# Designing a nanobody against the lactose-specific IIA subunit: notes on swaps at the interface

The target was the bacterial PTS system lactose-specific transporter subunit IIA.

Target: MEKYEQIAFQIISNVGMAKSTFMEAISKSKEGNYTDADNLLKEGNQYLIDGHKVHKDLIQEEAKGESIPMNLLLVHAEDQLMSSEIIKEMAKELIYIHKHYKNN

Starting nanobody, numbered sequentially from its first residue: QVQLVESGGGLVQAGGSLRLSCAASGFTFKILNNWWYRQAPGKEREWVAAINNNEGLIWYADSVKGRFTISRDNAKNTVYLQMNSLKPEDTAVYYCNVEAGSSKGKLEQYWGQGTQVTVSA

The two are predicted to dock like this:
Amino acid sequence: MEKYEQIAFQIISNVGMAKSTFMEAISKSKEGNYTDADNLLKEGNQYLIDGHKVHKDLIQEEAKGESIPMNLLLVHAEDQLMSSEIIKEMAKELIYIHKHYKNN
Amino acid sequence: QVQLVESGGGLVQAGGSLRLSCAASGFTFKILNNWWYRQAPGKEREWVAAINNNEGLIWYADSVKGRFTISRDNAKNTVYLQMNSLKPEDTAVYYCNVEAGSSKGKLEQYWGQGTQVTVSA
């Protein structure tokens, strides 16, 4: 049980950094700082990749027949992965909009 | 240079209380998670409590629920562990752990040297 809660915290930590970093990227693009915005998008994506890697390891344990206990912390980790993917895609679109429709 | 300094350990009678502190300094990237671990003599290190800085999410091991409280003072970069209703089985070296961001987009872990807690019967 405690092993899987630590894994969930690890997922939440990585995707939390990703979300925060994507939001900062949007903020930089609003300021016209597109170099910083692009760099932050790359940084956020690396956190997201690391979060997915931890999650994939958990899925592989279940596929091998391990019974993975479900609790609210693991459910929260799942919803944070999905929300971070959505925020990434929205950040890309918002940066594009600011880049092409705003005076620099 | 990154430093983690635990303090607040000591000798206490069963039923007593202690408050541990972990002061972090020298971090240039955002601290995201704080963990408390403990290791009793001859035992493996076990995690005790965690706090996520981003969402304020808190977790406790079953053995300490209702007795220990983790909290954080962001202005001081310090995490606390309030330990109430202490039992002899809580005797251990308590370690602070920090997970912080880096320029590589990875979370990195840092450990303190530990503070001894001894609970006498």

Every structure here was a computed model, and every verdict on binding was derived from such models, not from a measurement.

## 1. p.Glu99Met

The first candidate changed Glu99, in CDR3 of the nanobody. In the starting model this acidic side chain made only a light contact with the target's Ser13. The swap replaced it with methionine, which is uncharged and nonpolar.

The predicted affinity of the p.Glu99Met variant, set against the running best, came out behind, so the starting design remained the template. Met99 could not be placed with confidence, so no new contact can be described. One likely factor is that methionine cannot offer the polar Ser13 the hydrogen bonding that glutamate can.

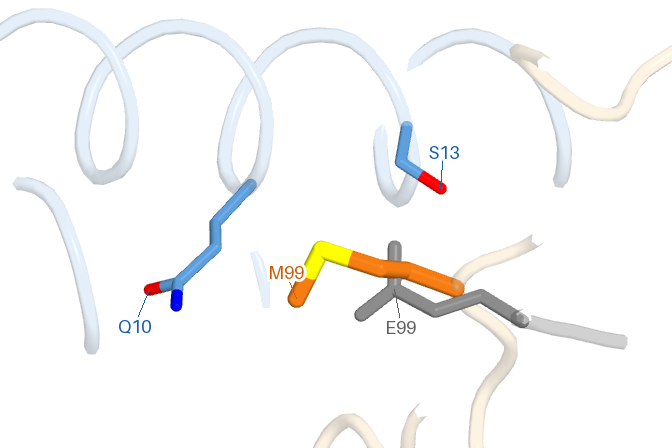
Close-up of p.Glu99Met, with the old side chain in gray, the new one in orange and the target's Gln10 and Ser13 in blue. Dashes in these pictures mark polar contacts in a single prediction; some don't hold up in repeat predictions, and the text doesn't count them.

## 2. p.Asn54Leu

Position 54 lies in CDR2. The template's Asn54 only grazed the target's Gly16 and Met17. The swap put leucine there, trading a polar amide for a branched, nonpolar side chain.

With p.Asn54Leu, the binder was predicted to hold the target more firmly, and the variant became the new template. Leu54 now sat closely against the target's Gly16. A nonpolar side chain probably suited this patch, where glycine and methionine offer little for an amide to pair with.

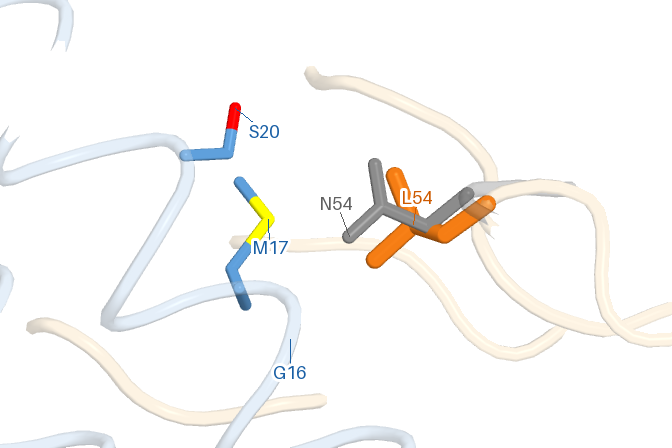
Close-up of p.Asn54Leu with the target's Gly16, Met17 and Ser20.

## 3. p.Asn33Gln

Asn33, in CDR1, hydrogen-bonded to the target's Ser13. Glutamine carries the same amide on a side chain one carbon longer, so this swap changed reach more than chemistry.

According to the prediction, p.Asn33Gln made the binder worse at holding the target, and the template stayed as it was. Yet Gln33 kept the hydrogen bond to Ser13, added one to the backbone of the target's Phe9, and packed against both residues. The binder's Leu107 also gained contact with the target's Met17. The contacts do not explain the result; they would have suggested the opposite.

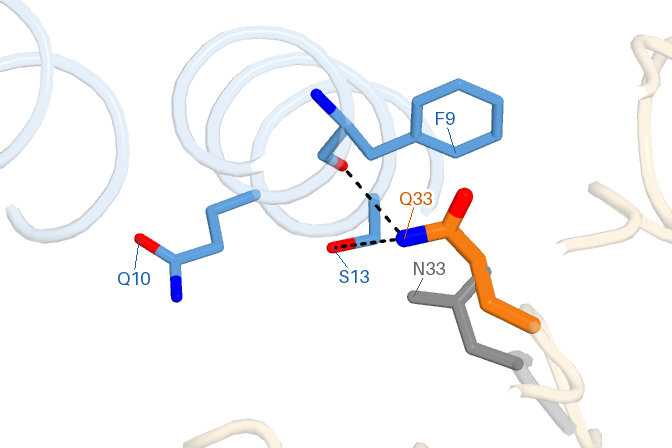
Close-up of p.Asn33Gln with the target's Phe9, Gln10 and Ser13.

## 4. p.Ser103Lys

Ser103, in CDR3, lay at the margin of the interface, with a faint contact to the target's Glu43. The swap to lysine brought a long, positively charged side chain towards that acidic residue.

The predicted affinity of the p.Ser103Lys variant, set against the running best, came out about even, and the template was kept. Lys103 touched Glu43 as lightly as the serine had. Opposite charges should attract, but the model showed no salt bridge, which may be why the swap brought no gain.

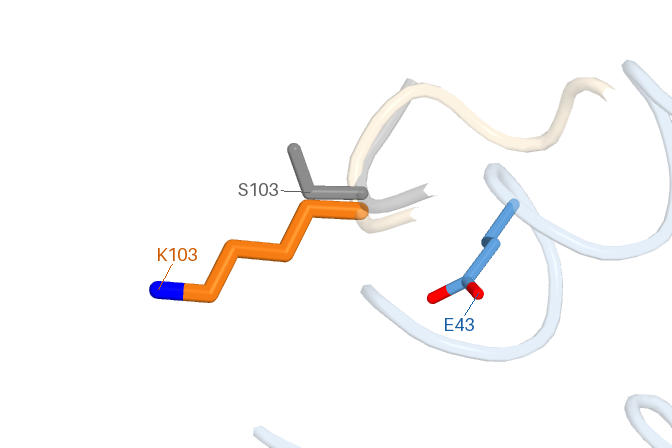
Close-up of p.Ser103Lys with the target's Glu43.

## 5. p.Leu107Trp

Leu107, near the end of CDR3, packed against the target's Ser13, Asn14 and Tyr47. The swap introduced tryptophan, also largely nonpolar but much bulkier and aromatic.

With p.Leu107Trp, the binder was predicted to hold the target far less firmly, and the template did not change. The model gave no trustworthy position for Trp107, so its contacts are unknown. A plausible reading is one of size: the space that leucine filled may not have admitted a double ring.

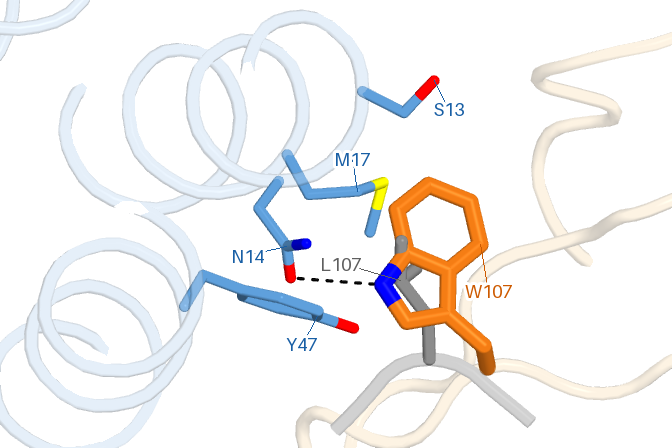
Close-up of p.Leu107Trp with the target's Ser13, Asn14, Met17 and Tyr47.

## 6. p.Gly105Asn

Gly105, in CDR3, lightly touched the target's Glu43, Gln46, Tyr47 and Asp50. Replacing it with asparagine added a small polar side chain where there had been none.

According to the prediction, p.Gly105Asn made the binder neither clearly better nor clearly worse at holding the target, so the template stood. Asn105 packed against the target's Glu43 and Gln46. Elsewhere, the binder's Leu32 lost its packing on Ser13, the backbone of Ser102 its hydrogen bond to Tyr47, and Lys106 its salt bridge with Asp50. The new polar contacts may roughly have paid for those losses.

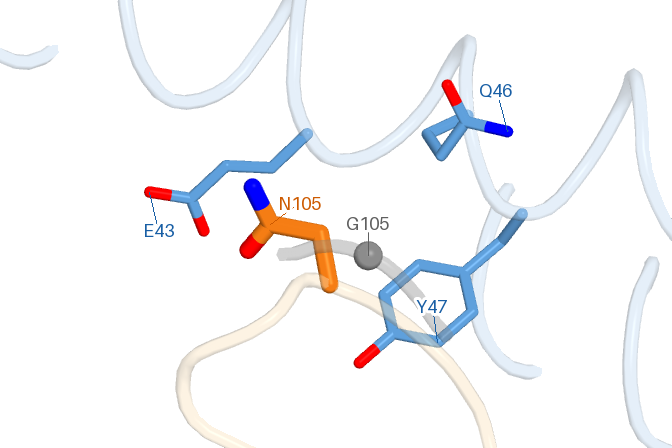
Close-up of p.Gly105Asn with the target's Glu43, Gln46 and Tyr47.

## 7. p.Glu55Gly with p.Ser102Gly

This candidate carried two swaps to glycine. Glu55, in CDR2, hydrogen-bonded to the target's His76 and packed against it. Ser102, in CDR3, used its backbone to hydrogen-bond to the target's Tyr47.

The predicted affinity of the p.Glu55Gly and p.Ser102Gly variant, set against the running best, came out far behind, and the template was retained. Neither glycine had a reliable modelled position. Glycine has no side chain with which to reach His76, so losing Glu55 probably hurt. The two swaps were never separated, however, so the blame cannot be assigned.

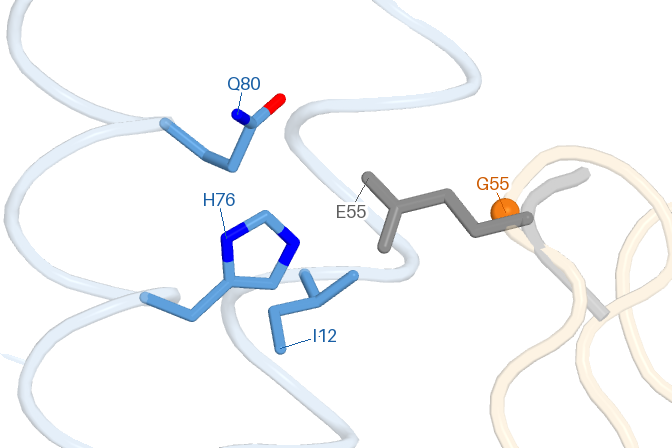
Close-up of p.Glu55Gly with the target's Ile12, His76 and Gln80.

## 8. p.Leu32Pro

Leu32, in CDR1, packed against the target's Ser13 and Met17. Proline, the replacement, is also nonpolar but more compact.

With p.Leu32Pro, the binder was predicted to hold the target more firmly, and this variant became the template, carrying Leu54 along with it. Pro32 kept its packing on Met17 but lost Ser13, while the binder's Leu54 now reached Met17 as well. The smaller side chain may have left room for Leu54 to share that methionine, though one contact gained for one lost explains the improvement only in part.

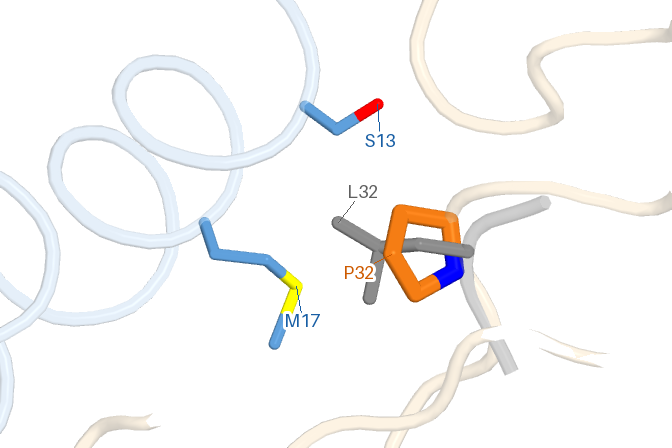
Close-up of p.Leu32Pro with the target's Ser13 and Met17.

## 9. p.Leu54Asp

This candidate returned to position 54 in CDR2, where the template's Leu54 packed against the target's Gly16 and Met17. The swap installed aspartate, which is shorter and negatively charged.

According to the prediction, p.Leu54Asp made the binder much worse at holding the target, and Leu54 stayed in the template. Asp54 had no dependable position in the model. The likely reason is polarity: a charged group gains little beside a nonpolar methionine and gives up its contact with water.

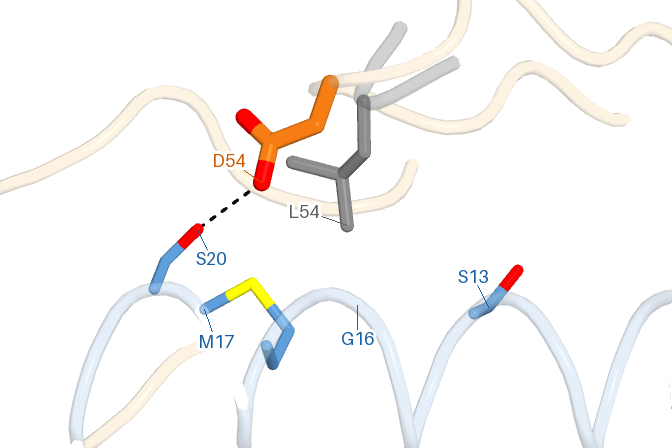
Close-up of p.Leu54Asp with the target's Ser13, Gly16, Met17 and Ser20.

## 10. p.Ile58Phe with p.Gly105Leu

Two swaps came together here. Ile58, in CDR2, lightly touched the target's Phe9. Gly105, in CDR3, shared a backbone-to-backbone hydrogen bond with the target's Tyr47.

The predicted affinity of the p.Ile58Phe and p.Gly105Leu variant, set against the running best, came out far behind, leaving the template in place. Phe58 still only brushed Phe9, and Leu105 packed against the target's Glu43 in place of the bond to Tyr47. The binder's Trp59 lost its hydrogen bond to Glu5 and its packing on Glu2, and Trp47 lost Glu5; new packing of Trp59 on Leu73 and Leu107 on Met17 evidently did not compensate. A nonpolar leucine beside an acidic glutamate is a poor match, but the pair was not tested apart.

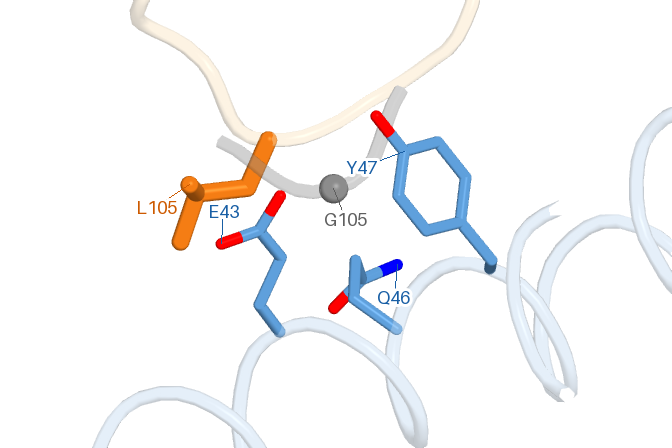
Close-up of p.Gly105Leu with the target's Glu43, Gln46 and Tyr47.

## 11. p.Lys30Gly

Lys30, in CDR1, packed along the target's Met17 and hydrogen-bonded to its Ser20. The swap to glycine removed the side chain altogether.

With p.Lys30Gly, the binder was predicted to hold the target far less firmly, and the template kept its lysine. Gly30 made only a slight contact with Met17, the bond to Ser20 was gone, and the binder's Leu54 lost its packing on Met17. The simplest inference is that lysine did two jobs, nonpolar contact along its chain and a polar one at its end, and glycine could do neither.

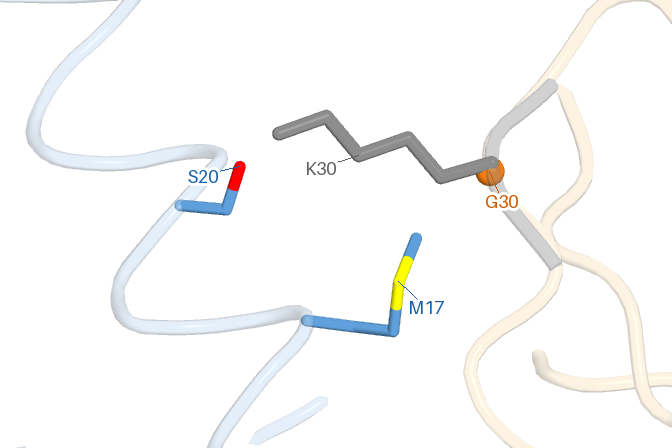
Close-up of p.Lys30Gly with the target's Met17 and Ser20.

## 12. p.Ser103Lys with p.Lys106Phe

Both swaps fell in CDR3. Ser103 still lightly touched the target's Glu43. Lys106 packed against the target's Gln46 and formed a salt bridge with its Asp50; phenylalanine is aromatic and uncharged.

According to the prediction, p.Ser103Lys and p.Lys106Phe together made the binder much worse at holding the target, and neither was carried forward. Lys103 again only brushed Glu43. Phe106 had faint contacts with Gln46, Tyr47 and Asp50, and no salt bridge. Since p.Ser103Lys alone had made little difference on an earlier template, suspicion falls on the lost charge at 106, though p.Lys106Phe was not tried by itself.

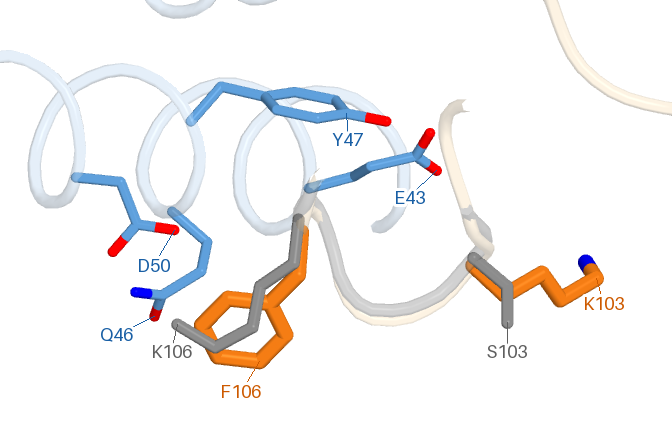
Close-up of p.Lys106Phe and p.Ser103Lys with the target's Glu43, Gln46, Tyr47 and Asp50.

## 13. p.Asn52His

Asn52, in CDR2, packed against the target's Phe9. Histidine is larger and has an aromatic ring.

The predicted affinity of the p.Asn52His variant, set against the running best, came out behind, and the template was unchanged. His52 touched more of the target, packing on Phe9, Ile12 and Ser13, and the binder's Trp59 gained Leu73. In exchange, Trp59 lost its hydrogen bond to Glu5 and its packing on Glu2, and Trp47 lost Glu5. The bulkier ring may have cost more at that edge than it earned locally.

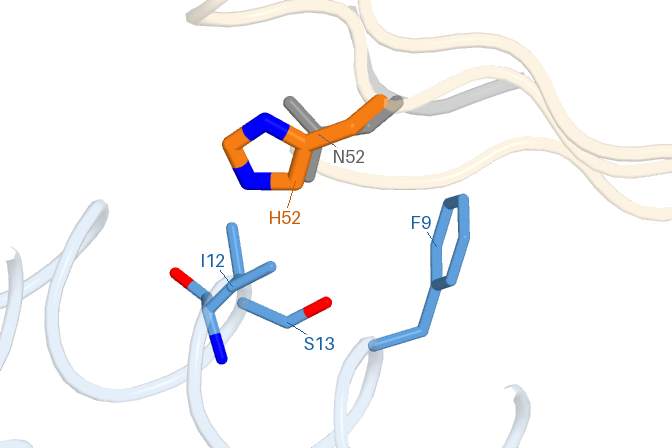
Close-up of p.Asn52His with the target's Phe9, Ile12 and Ser13.

## 14. p.Asn33Gln with p.Ala50Val

This candidate brought back the glutamine at position 33 and paired it with a swap at position 50. Asn33 hydrogen-bonded to the target's Ser13, and Ala50, in CDR2, packed against its Phe9. Valine is a slightly larger nonpolar residue.

With p.Asn33Gln and p.Ala50Val, the binder was predicted to hold the target much more firmly, and both swaps entered the template. Gln33 hydrogen-bonded to the backbone of Phe9 and packed on Phe9 and Ser13, giving up the bond to Ser13. Val50 stayed against Phe9. The binder's Trp35 gained packing on Gln6, Tyr37 a hydrogen bond to Gln6, and Trp47 one to the backbone of Glu2, outnumbering the lost contacts of Leu57 with Ile12 and Trp59 with Glu2. Valine's extra nonpolar bulk against Phe9 may have helped, but p.Asn33Gln alone had fared worse on an earlier template and p.Ala50Val was never tried alone, so the gain belongs to the pair.

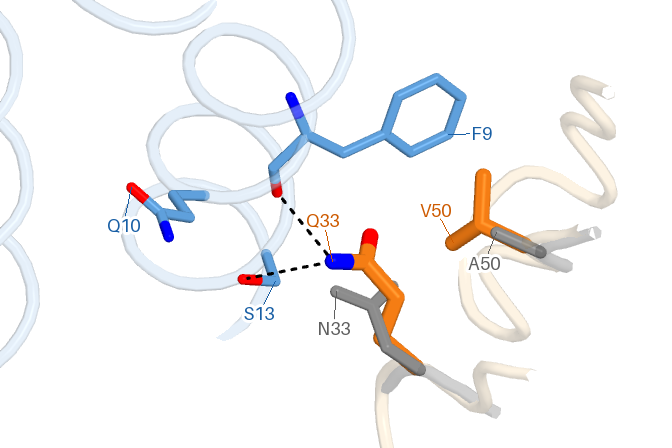
Close-up of p.Asn33Gln and p.Ala50Val with the target's Phe9, Gln10 and Ser13.

## 15. p.Asn52Asp

Position 52 came up again, with Asn52 still packed against the target's Phe9. Aspartate is almost the same size as asparagine but carries a negative charge.

According to the prediction, p.Asn52Asp made the binder worse at holding the target, and Asn52 remained. Asp52 kept its contact with Phe9, while the binder's Pro32 gained Ser13 and Lys106 gained Gln46. The contacts therefore do not account for the drop. A charge set against a nonpolar ring is one possible cost.

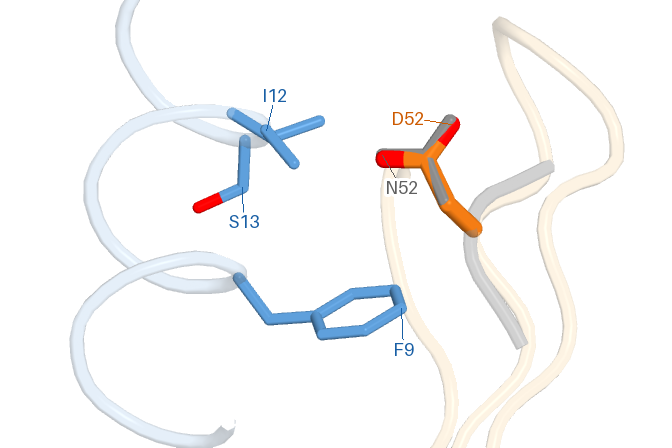
Close-up of p.Asn52Asp with the target's Phe9, Ile12 and Ser13.

## 16. p.Lys106Arg

Lys106, in CDR3, held a salt bridge with the target's Asp50. Arginine keeps the positive charge on a larger head group.

The predicted affinity of the p.Lys106Arg variant, set against the running best, came out about even, so the template kept its lysine. Arg106 preserved the salt bridge and packed on the target's Gln46, but it also lay near the target's Lys53, which has the same charge. That repulsion may have offset the added packing.

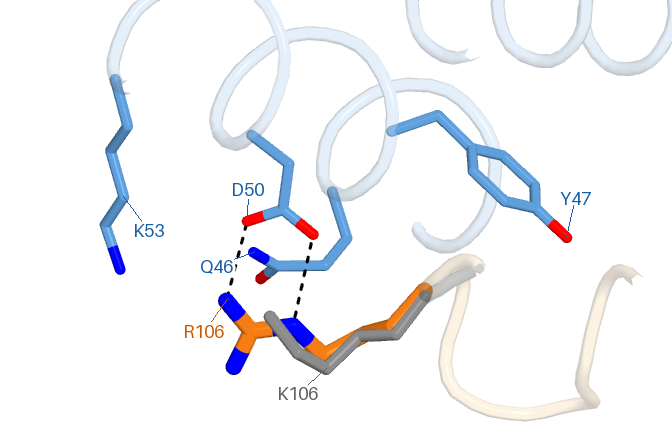
Close-up of p.Lys106Arg with the target's Gln46, Tyr47, Asp50 and Lys53.

## The final design

The best design overall was the template left by p.Asn33Gln with p.Ala50Val, which also carried p.Asn54Leu and p.Leu32Pro. It was predicted to bind far better than the starting nanobody.

Final nanobody: QVQLVESGGGLVQAGGSLRLSCAASGFTFKIPQNWWYRQAPGKEREWVAVINNLEGLIWYADSVKGRFTISRDNAKNTVYLQMNSLKPEDTAVYYCNVEAGSSKGKLEQYWGQGTQVTVSA

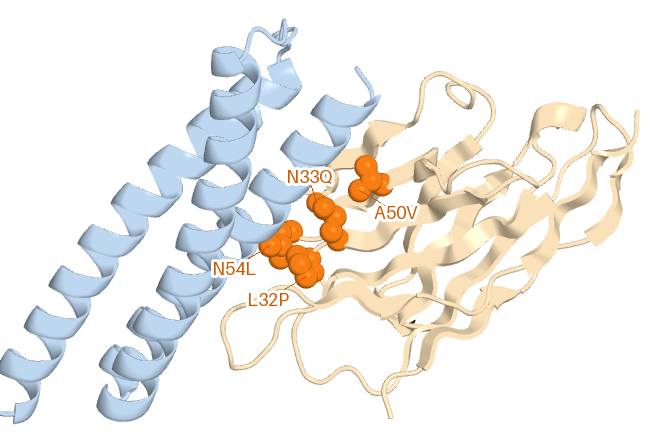
The whole final complex, with the target in pale blue, the binder in pale orange and the side chains that differ from the start as orange spheres.

## What this target wants from a binder

Around the target's Met17, the predictions favored compact nonpolar side chains: leucine at binder position 54, where aspartate fared far worse, and proline at 32. Lysine at 30 belonged to the same patch, adding a polar contact with Ser20; glycine there was heavily penalized.

Against the target's Phe9, the favored combination was glutamine at 33 with valine at 50, to be taken as a pair. Position 52 favored a neutral, modest asparagine over either histidine or aspartate.

In CDR3, leucine at 107 was strongly preferred to tryptophan. Position 106 appeared to want a positive charge facing the target's Asp50: arginine matched lysine, while phenylalanine did badly in company with another swap. Glutamate was favored over methionine at 99. Position 103 tolerated lysine without reward, and 105 accepted asparagine, while leucine there remained under suspicion only.

Glutamate at 55, facing the target's His76, looked worth keeping, though its removal was tested only alongside another change. Overall, the predictions advised against charge on the nonpolar patches, against stripping side chains that made specific contacts, and against excess bulk where a smaller residue already fitted. They also showed that a longer list of contacts did not guarantee a better predicted binder.